User: The target is a bacterial DUF1353 domain-containing protein: MKCFFYKKLHNHEYKLPRDYSILISIRPKTNIKTLHILLDTKGQLKIKKGFIWDGPSAPAIDTVDFMRGSLVHDALYKLIRDGHLKKTARKKADRILQRICLEDGMPKIRAFLVYYGLRLFGGFAV

The starting design is a nanobody: EVQLVESGGGVVQPGGSLRLSCAASGFTFSDYDMYWYRQAAGIERELIAAINKRGATEYVDSVKGRFTISRDNSENTMYLQMNSLRAEDTGLYYCARFDPNKPPTDFWEENASWGQGTLVTVSS

A model of the two together, with the target as the first chain:
Amino acid sequence: MKCFFYKKLHNHEYKLPRDYSILISIRPKTNIKTLHILLDTKGQLKIKKGFIWDGPSAPAIDTVDFMRGSLVHDALYKLIRDGHLKKTARKKADRILQRICLEDGMPKIRAFLVYYGLRLFGGFAV
Amino acid sequence: EVQLVESGGGVVQPGGSLRLSCAASGFTFSDYDMYWYRQAAGIERELIAAINKRGATEYVDSVKGRFTISRDNSENTMYLQMNSLRAEDTGLYYCARFDPNKPPTDFWEENASWGQGTLVTVSS
């Protein structure tokens, strides 16, 4: 089983202690590079150590099965917020979070509620 | 051809300020994300600030709140306003343009076009 590492900070903030990479279904037309996030046209996402993100929000509790997904989701929402991805990418980002949470052992009903909570309220975060 | 020319470096006392400029030519400046890097003697070049084509900015923690990146697309120029300078800010400062048609392999600058750099020395 592959371990995912994170460092808890204050007030539901977390810090990435080492670089993290994952292949995702968002494939931009041109390669994206920011200070902490790389996303190539094949969907390879890299997040740099030192990236700080908020833990899960409502209806969430900060749980181990949610942490990896929340990292990836926050990185993608930041790309949307900063205009590197179109706002229409938000649905795929929410699906990616759900998939990662299921992979990490989140019960199906809870992962469903997380996804639909983001569909209803996540638009305010972009 | 892409050309980037940094200027505005110099010698300044701790607590002082400098404003760096990066004059760009050979490409449509407004279409590109732009970056500031610095390199202290004997260490690797580090990315310290970025501004995308929409004007969104990012900073590493060590400069956040002290440095401000900006761009003037009508002048094809990017700026770095550096306030509250410290001895550890001493180094060679480069501007860079990311080539979005080449996949990035890491956060370091393999796929960037570079200027020649401008030297900033912070000493008492």
């Amino acid at each position: 089983m592959k371990c995912f590492f994170y460092k808890k900070l204050h007030n539901h903030e977390y810090k990435l202690p080492r670089d993290y990479s994952i292949l995702i279904s968002i494939r931009p037309k041109t390669n994206i590079k920011t200070l902490h996030i790389l996303l190539d046209t094949k969907g390879q996402l890299k997040i740099k150590k030192g990236f700080i993100w908020d833990g899960p929000s409502a209806p969430a509790i900060d749980t181990v099965d949610f942490m990896r997904g929340s990292l990836v989701h926050d990185a993608l929402y930041k790309l949307i917020r900063d205009g590197h991805l179109k706002k229409t990418a938000r649905k795929k980002a929410d699906r990616i979070l759900q998939r990662i949470c299921l992979e990490d052992g989140m019960p199906k009903i809870r992962a469903f509620l997380v996804y639909y909570g983001l569909r209803l309220f996540g638009g305010f975060a972009v | 051809e892409v050309q980037l020319v940094e200027s505005g470096g110099g010698v300044v006392q701790p607590g002082g300020s400098l404003r760096l400029s990066c004059a760009a030519s050979g490409f449509t400046f407004s279409d590109y994300d732009m970056y500031w890097y610095r390199q202290a003697a004997g260490i690797e070049r580090e990315l310290i600030a970025a501004i995308n084509k929409r004007g969104a900015t990012e900073y590493v923690d060590s400069v956040k709140g002290r440095f401000t990146i900006s761009r003037d697309n009508s002048e094809n120029t990017m700026y770095l306003q550096m306030n509250s300078l410290r001895a550890e800010d001493t180094g060679l400062y480069y501007c860079a343009r990311f080539d979005p048609n080449k996949p990035p392999t890491d956060f370091w600058e393999e796929n960037a076009s570079w200027g020649q750099g401008t030297l900033v020395t912070v000493s008492s």

How does it sit on the target?

Advisor: Its CDR3 loop lies over target N31 and K33, with binder F107 reaching the strands that carry target I37, L38 and I47. CDR2 meets target K78 and the stretch from D82 to H84, while the framework touches target K33 and L35. Numbering is sequential along each chain and follows no antibody scheme. All structures and binding effects here are computed, not measured, and may be mistaken.

User: What does D106->Y do?

Advisor: Binder D106, in CDR3, sits near target D19, another negative charge. The change is predicted to weaken binding greatly, and no reliable pose emerges. Any relief from repulsion may be outweighed by fitting a bulky ring into the loop. The starting design stays.

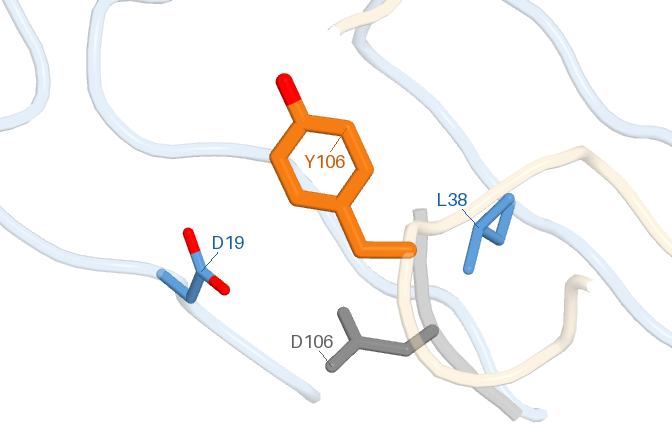
D106->Y on the earlier pose near target D19 and L38, with the old side chain gray, the new one orange and target residues blue. Here and below, any dashes link polar atoms that lie close in one sampled model; the discussion ignores those that don't recur across predictions.

User: What about Y35->K + N52->S + R54->K?

Advisor: Binder Y35, in CDR1, hydrogen bonds to the backbone of target K33. In CDR2, N52 bonds to target H84 and the D82 backbone, and R54 rests on target G83. Predicted binding is much weaker, so the set is dropped. The pose is uncertain; lost hydrogen bonds are a plausible cause, but no single change can be blamed.

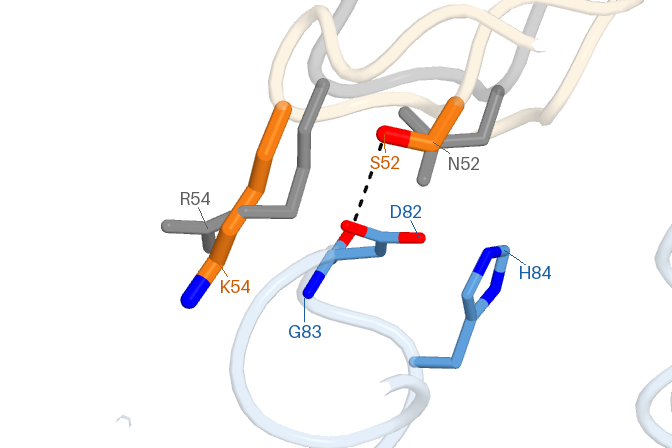
N52->S + R54->K beside target D82, G83 and H84.

User: And A56->V + T57->R?

Advisor: In CDR2, A56 touches target D82, while T57 has no lasting contact. The pair is expected to help and becomes the best design so far. Binder V56 still meets target D82, perhaps covering it more fully, and R57 finds no steady partner. Binder E109 loses its salt bridge to target K33, so the contacts do not fully explain the gain.

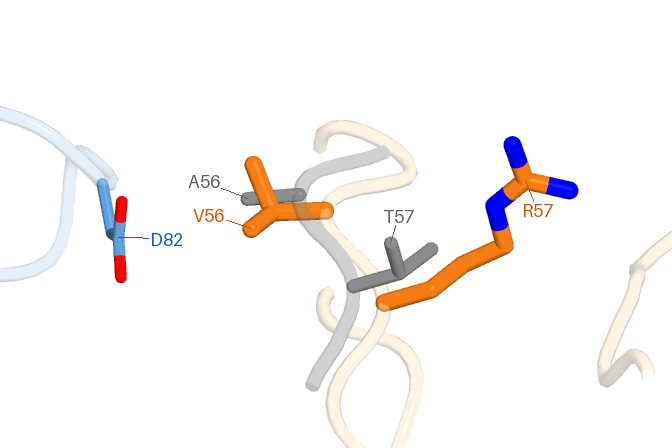
A56->V + T57->R beside target D82.

User: How does F98->G fare on that design?

Advisor: Binder F98, at the base of CDR3, lies against target N31 and K33. Glycine is predicted to be highly deleterious, and F98 stays. No dependable pose remains, possibly because removing the ring leaves a gap and loosens the loop.

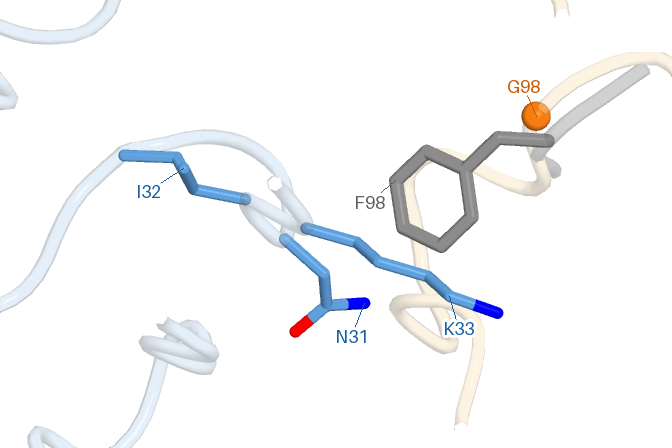
F98->G on the earlier pose, with target N31, I32 and K33.

User: What happens with F29->I?

Advisor: Binder F29, in CDR1, makes no consistent contact with the target. The change is predicted to strengthen binding and is carried forward. I29 also stays off the interface, though binder D106 gains a salt bridge to target K46. Altered packing within the nanobody could be involved, but the cause is unclear.

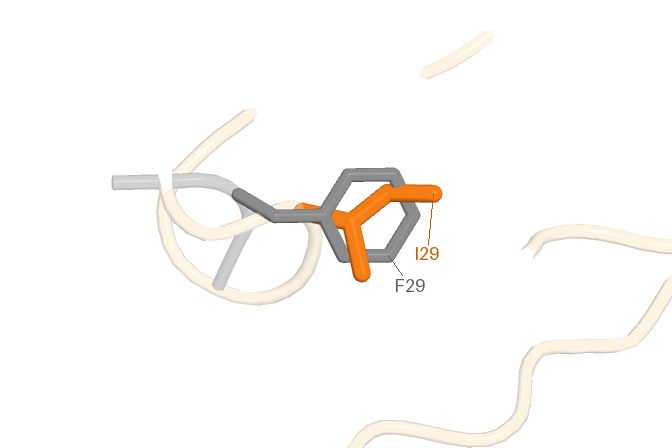
F29->I, with no target residue near enough to draw.

User: What about T105->V + F107->K + A112->D?

Advisor: All are in CDR3. T105 grazes target L38 and K46, and A112 has no steady partner. F107 covers target L35 through L38, K46 and K48, and its backbone bonds to target K33. Predicted binding is stronger, making this the best design so far.

V105 now rests on target N31 and D40, K107 only brushes target L38, and D112 stays free. Binder W108 occupies much of the surface F107 leaves. The loop seems to rearrange around this larger ring, though the three changes cannot be credited separately.

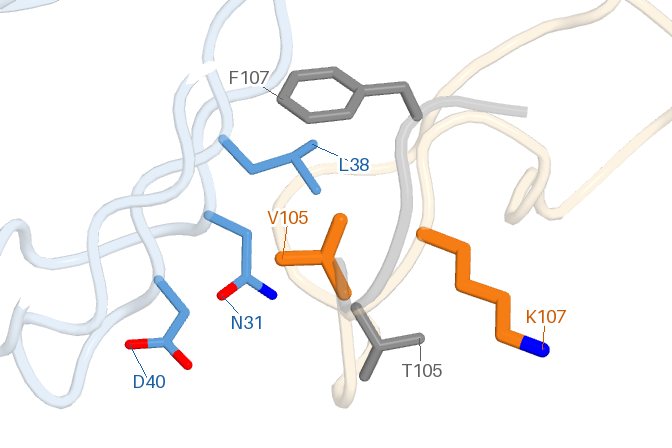
T105->V + F107->K with target N31, L38 and D40, the old binder overlaid on the new pose.

User: And A50->E + Y59->T + F98->L?

Advisor: In CDR2, A50 and Y59 lightly touch target L35, while binder F98 contacts target N31 and K33. The combination is expected to hurt badly and is set aside. It has no trustworthy pose. A charge beside the target's leucine could be costly, as could losing either aromatic ring.

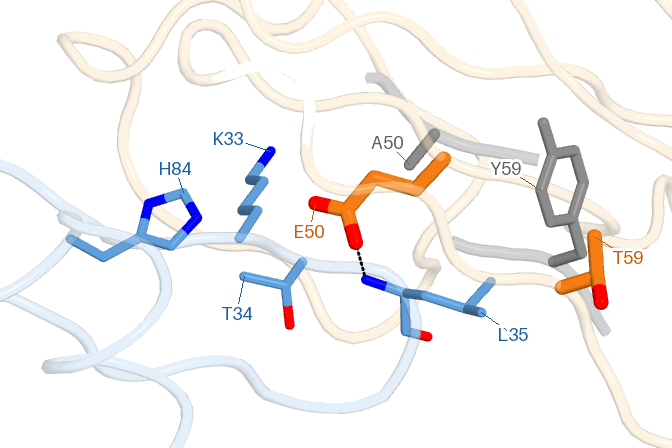
A50->E + Y59->T with target K33, T34, L35 and H84.

User: What does K102->H + V105->L + N111->S do?

Advisor: Within CDR3, the K102 backbone bonds to target N31, V105 contacts target N31 and D40, and N111 bonds to target K33. These changes are predicted to weaken binding sharply and are not kept. With no clear pose, crowding from leucine and serine's shorter reach are only possible explanations.

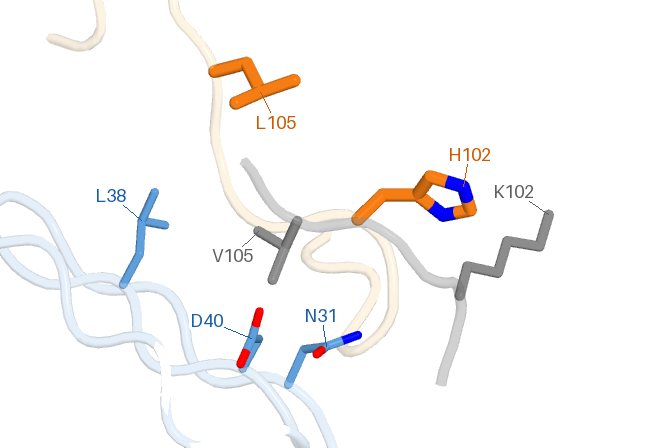
K102->H + V105->L on the earlier pose, with target N31, L38 and D40.

User: How about P103->S + W108->F + D112->L?

Advisor: In CDR3, P103 skims target N31 and D112 has no regular contact. W108 spreads across target K33, H36 through L38 and K46 through K48, and bonds to the backbone of target T34 and L35. Predicted binding is far weaker, so the set is discarded. The pose is unresolved. Phenylalanine lacks tryptophan's breadth and ring NH, and losing proline may also slacken the loop.

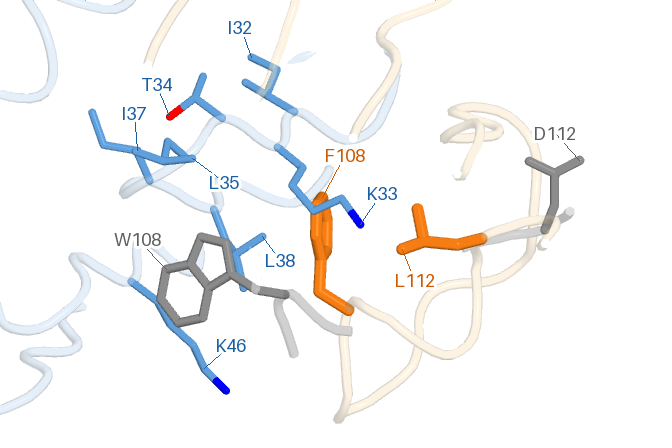
W108->F + D112->L on the earlier pose, with target K33, T34, L35, I37, L38 and K46.

User: What about R54->Q?

Advisor: Binder R54, in CDR2, leans on target G83. The change is predicted to be neutral, and R54 is retained. Glutamine makes the same contact, suggesting that the positive charge is dispensable. The salt bridge from binder D106 to target K46 disappears, so it may contribute little.

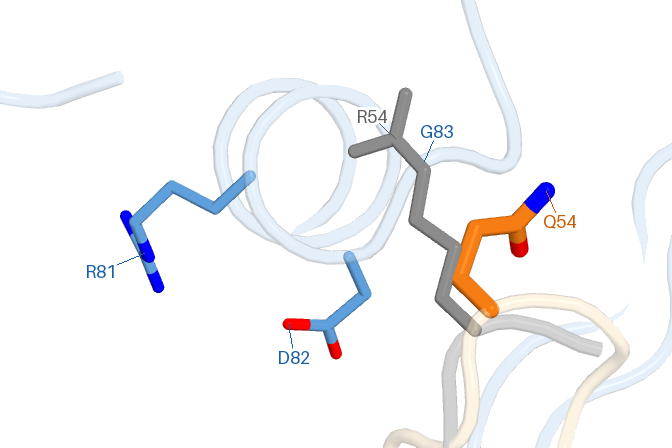
R54->Q beside target R81, D82 and G83.

User: And V56->K + D106->I + W108->L?

Advisor: Binder V56 touches target D82, binder D106 makes a backbone hydrogen bond and a salt bridge to target K46, and W108 covers the target's strands. Together the changes are predicted to be strongly deleterious and are left behind. No convincing pose forms, even though lysine could in principle pair with target D82. Losing the large ring probably contributes.

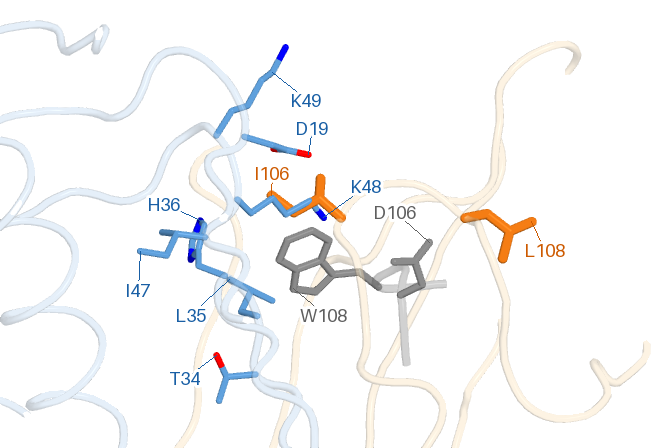
D106->I + W108->L on the earlier pose, with target D19, T34 through H36 and I47 through K49.

User: What comes of A50->F + E58->M + E110->I?

Advisor: Binder A50 grazes target L35. Also in CDR2, E58 rests against target L35, bonds to its backbone and forms a salt bridge with target K78. In CDR3, the E110 backbone bonds to target K33. This design is expected to hurt binding severely and is not adopted. Its placement is uncertain, but methionine cannot replace glutamate's polar bonds, and phenylalanine may crowd target L35.

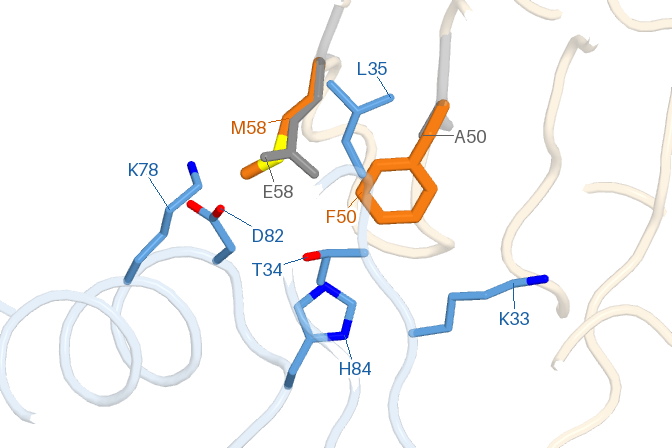
A50->F + E58->M on the earlier pose, with target K33, L35, K78, D82 and H84.

User: What does W108->L do alone?

Advisor: Binder W108 spans the target's K33 loop and neighboring strands. Predicted binding is weaker, so tryptophan stays. L108 holds no steady contact, suggesting that hydrophobicity without the broad ring is insufficient. The setback is smaller than with V56->K + D106->I added, so those changes probably carry a cost of their own.

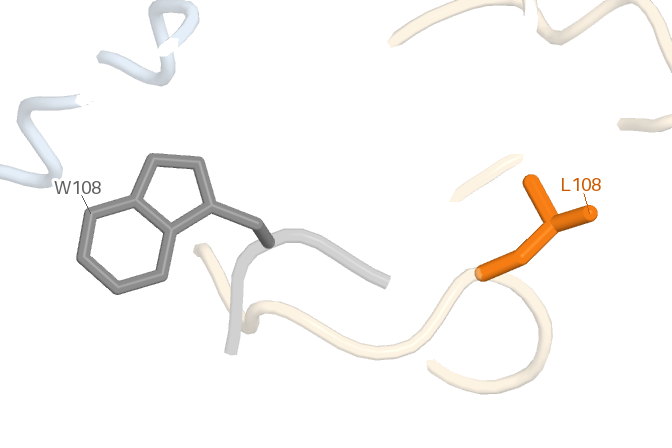
W108->L, the old binder overlaid on the new pose, with no target residue near enough to draw.

User: How about F98->L + K107->Y + N111->E?

Advisor: In CDR3, F98 contacts target N31 and K33, K107 brushes target L38, and N111 bonds to target K33. The set is predicted to weaken binding greatly and is rejected. E111 gains a salt bridge to target K33, which L98 still touches and Y107 skims. However, the pose shifts, and binder positions 98, 100 and 105 lose interactions with target N31. Those losses may outweigh the new charge pair.

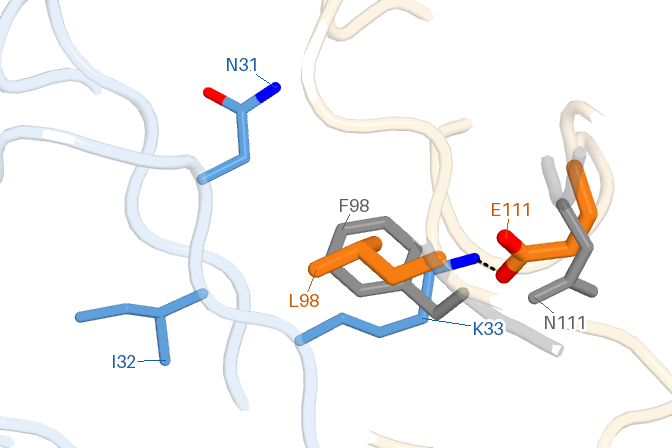
F98->L + N111->E with target N31, I32 and K33.

User: And E58->D + P100->I?

Advisor: Binder E58 engages target L35 and K78, while P100, in CDR3, touches target T30 and hydrogen bonds through its backbone to target N31. The pair is expected to hurt and is not carried forward. D58 keeps the salt bridge but loses the bond to the target L35 backbone, plausibly because it is shorter. I100 retains only part of the bonding to target N31. Either loss could matter.

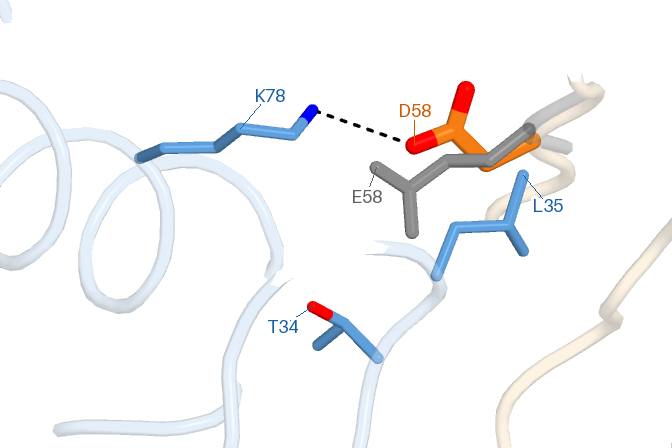
E58->D with target T34, L35 and K78.

User: What about F98->H + N101->S?

Advisor: In CDR3, F98 sits against target N31 and K33, and N101 just reaches target T30. Predicted binding is much weaker, leaving the best design so far unchanged. There is no reliable pose. Histidine's smaller, more polar ring may fill the space poorly, although the serine could also contribute.

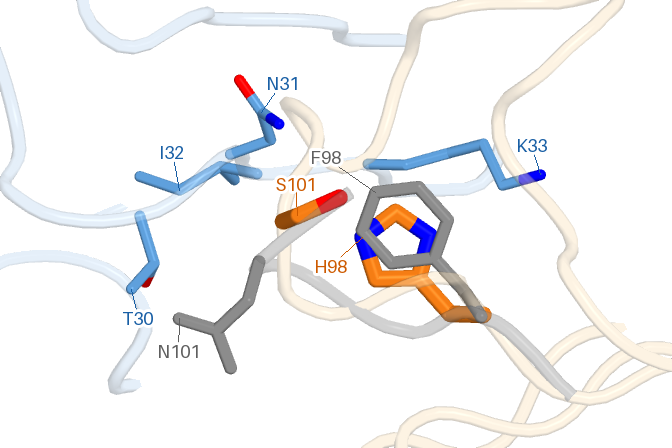
F98->H + N101->S on the earlier pose, with target T30 through K33.

User: What does W108->D do?

Advisor: Binder W108 lies across target I37, L38 and I47 and the nearby lysines. Aspartate is predicted to be deleterious and is not kept. D108 finds no lasting partner despite those positive charges, and binder V105 loses contact with target N31. As with leucine, the missing ring seems the likeliest cause.

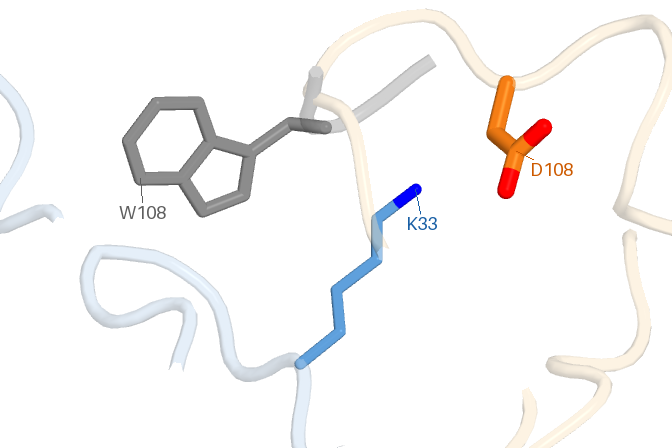
W108->D near target K33, the old binder overlaid on the new pose.

User: Which design is best overall?

Advisor: It carries F29->I + A56->V + T57->R + T105->V + F107->K + A112->D, with a confidently modelled interface and much stronger predicted binding than the start.

Its sequence is: EVQLVESGGGVVQPGGSLRLSCAASGFTISDYDMYWYRQAAGIERELIAAINKRGVREYVDSVKGRFTISRDNSENTMYLQMNSLRAEDTGLYYCARFDPNKPPVDKWEENDSWGQGTLVTVSS

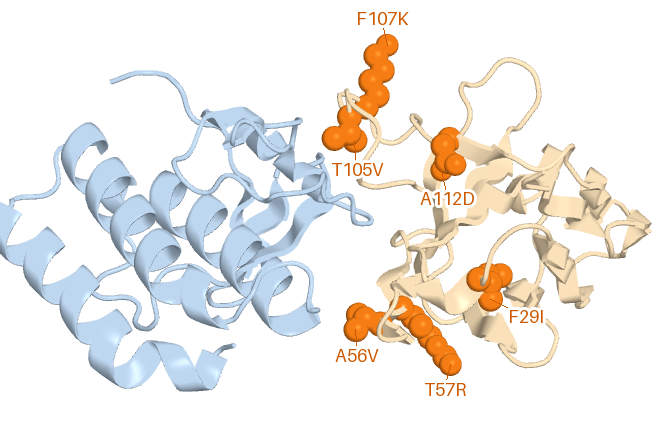
The whole final complex, with the target pale blue, the binder pale orange and side chains that differ from the start as orange spheres.

User: What does this target want from a binder?

Advisor: The predictions favor a large aromatic side chain over the target's I37, L38 and I47 surface. Binder W108 supplies it in the best design, and neither leucine nor aspartate substitutes. They also favor binder F98 against target N31 and K33: every design replacing it has much weaker predicted binding, though only glycine is tested alone.

Around these rings, the favored design keeps backbone bonds from binder P100 and K102 to target N31, and hydrogen bonds from binder Y35, Y37 and N111 to target K33. In CDR2, E58 reaches both target L35 and K78, and N52 bonds to target D82 and H84. Compact valines appear to suit binder positions 56 and 105, but these preferences rest on contacts and combined changes. Single changes favor isoleucine at binder position 29, away from the interface, and tolerate glutamine at 54.

The predictions argue against shrinking the rings at binder positions 98 and 108, placing tyrosine at 106, or gaining a charge pair at the expense of the contacts around target N31.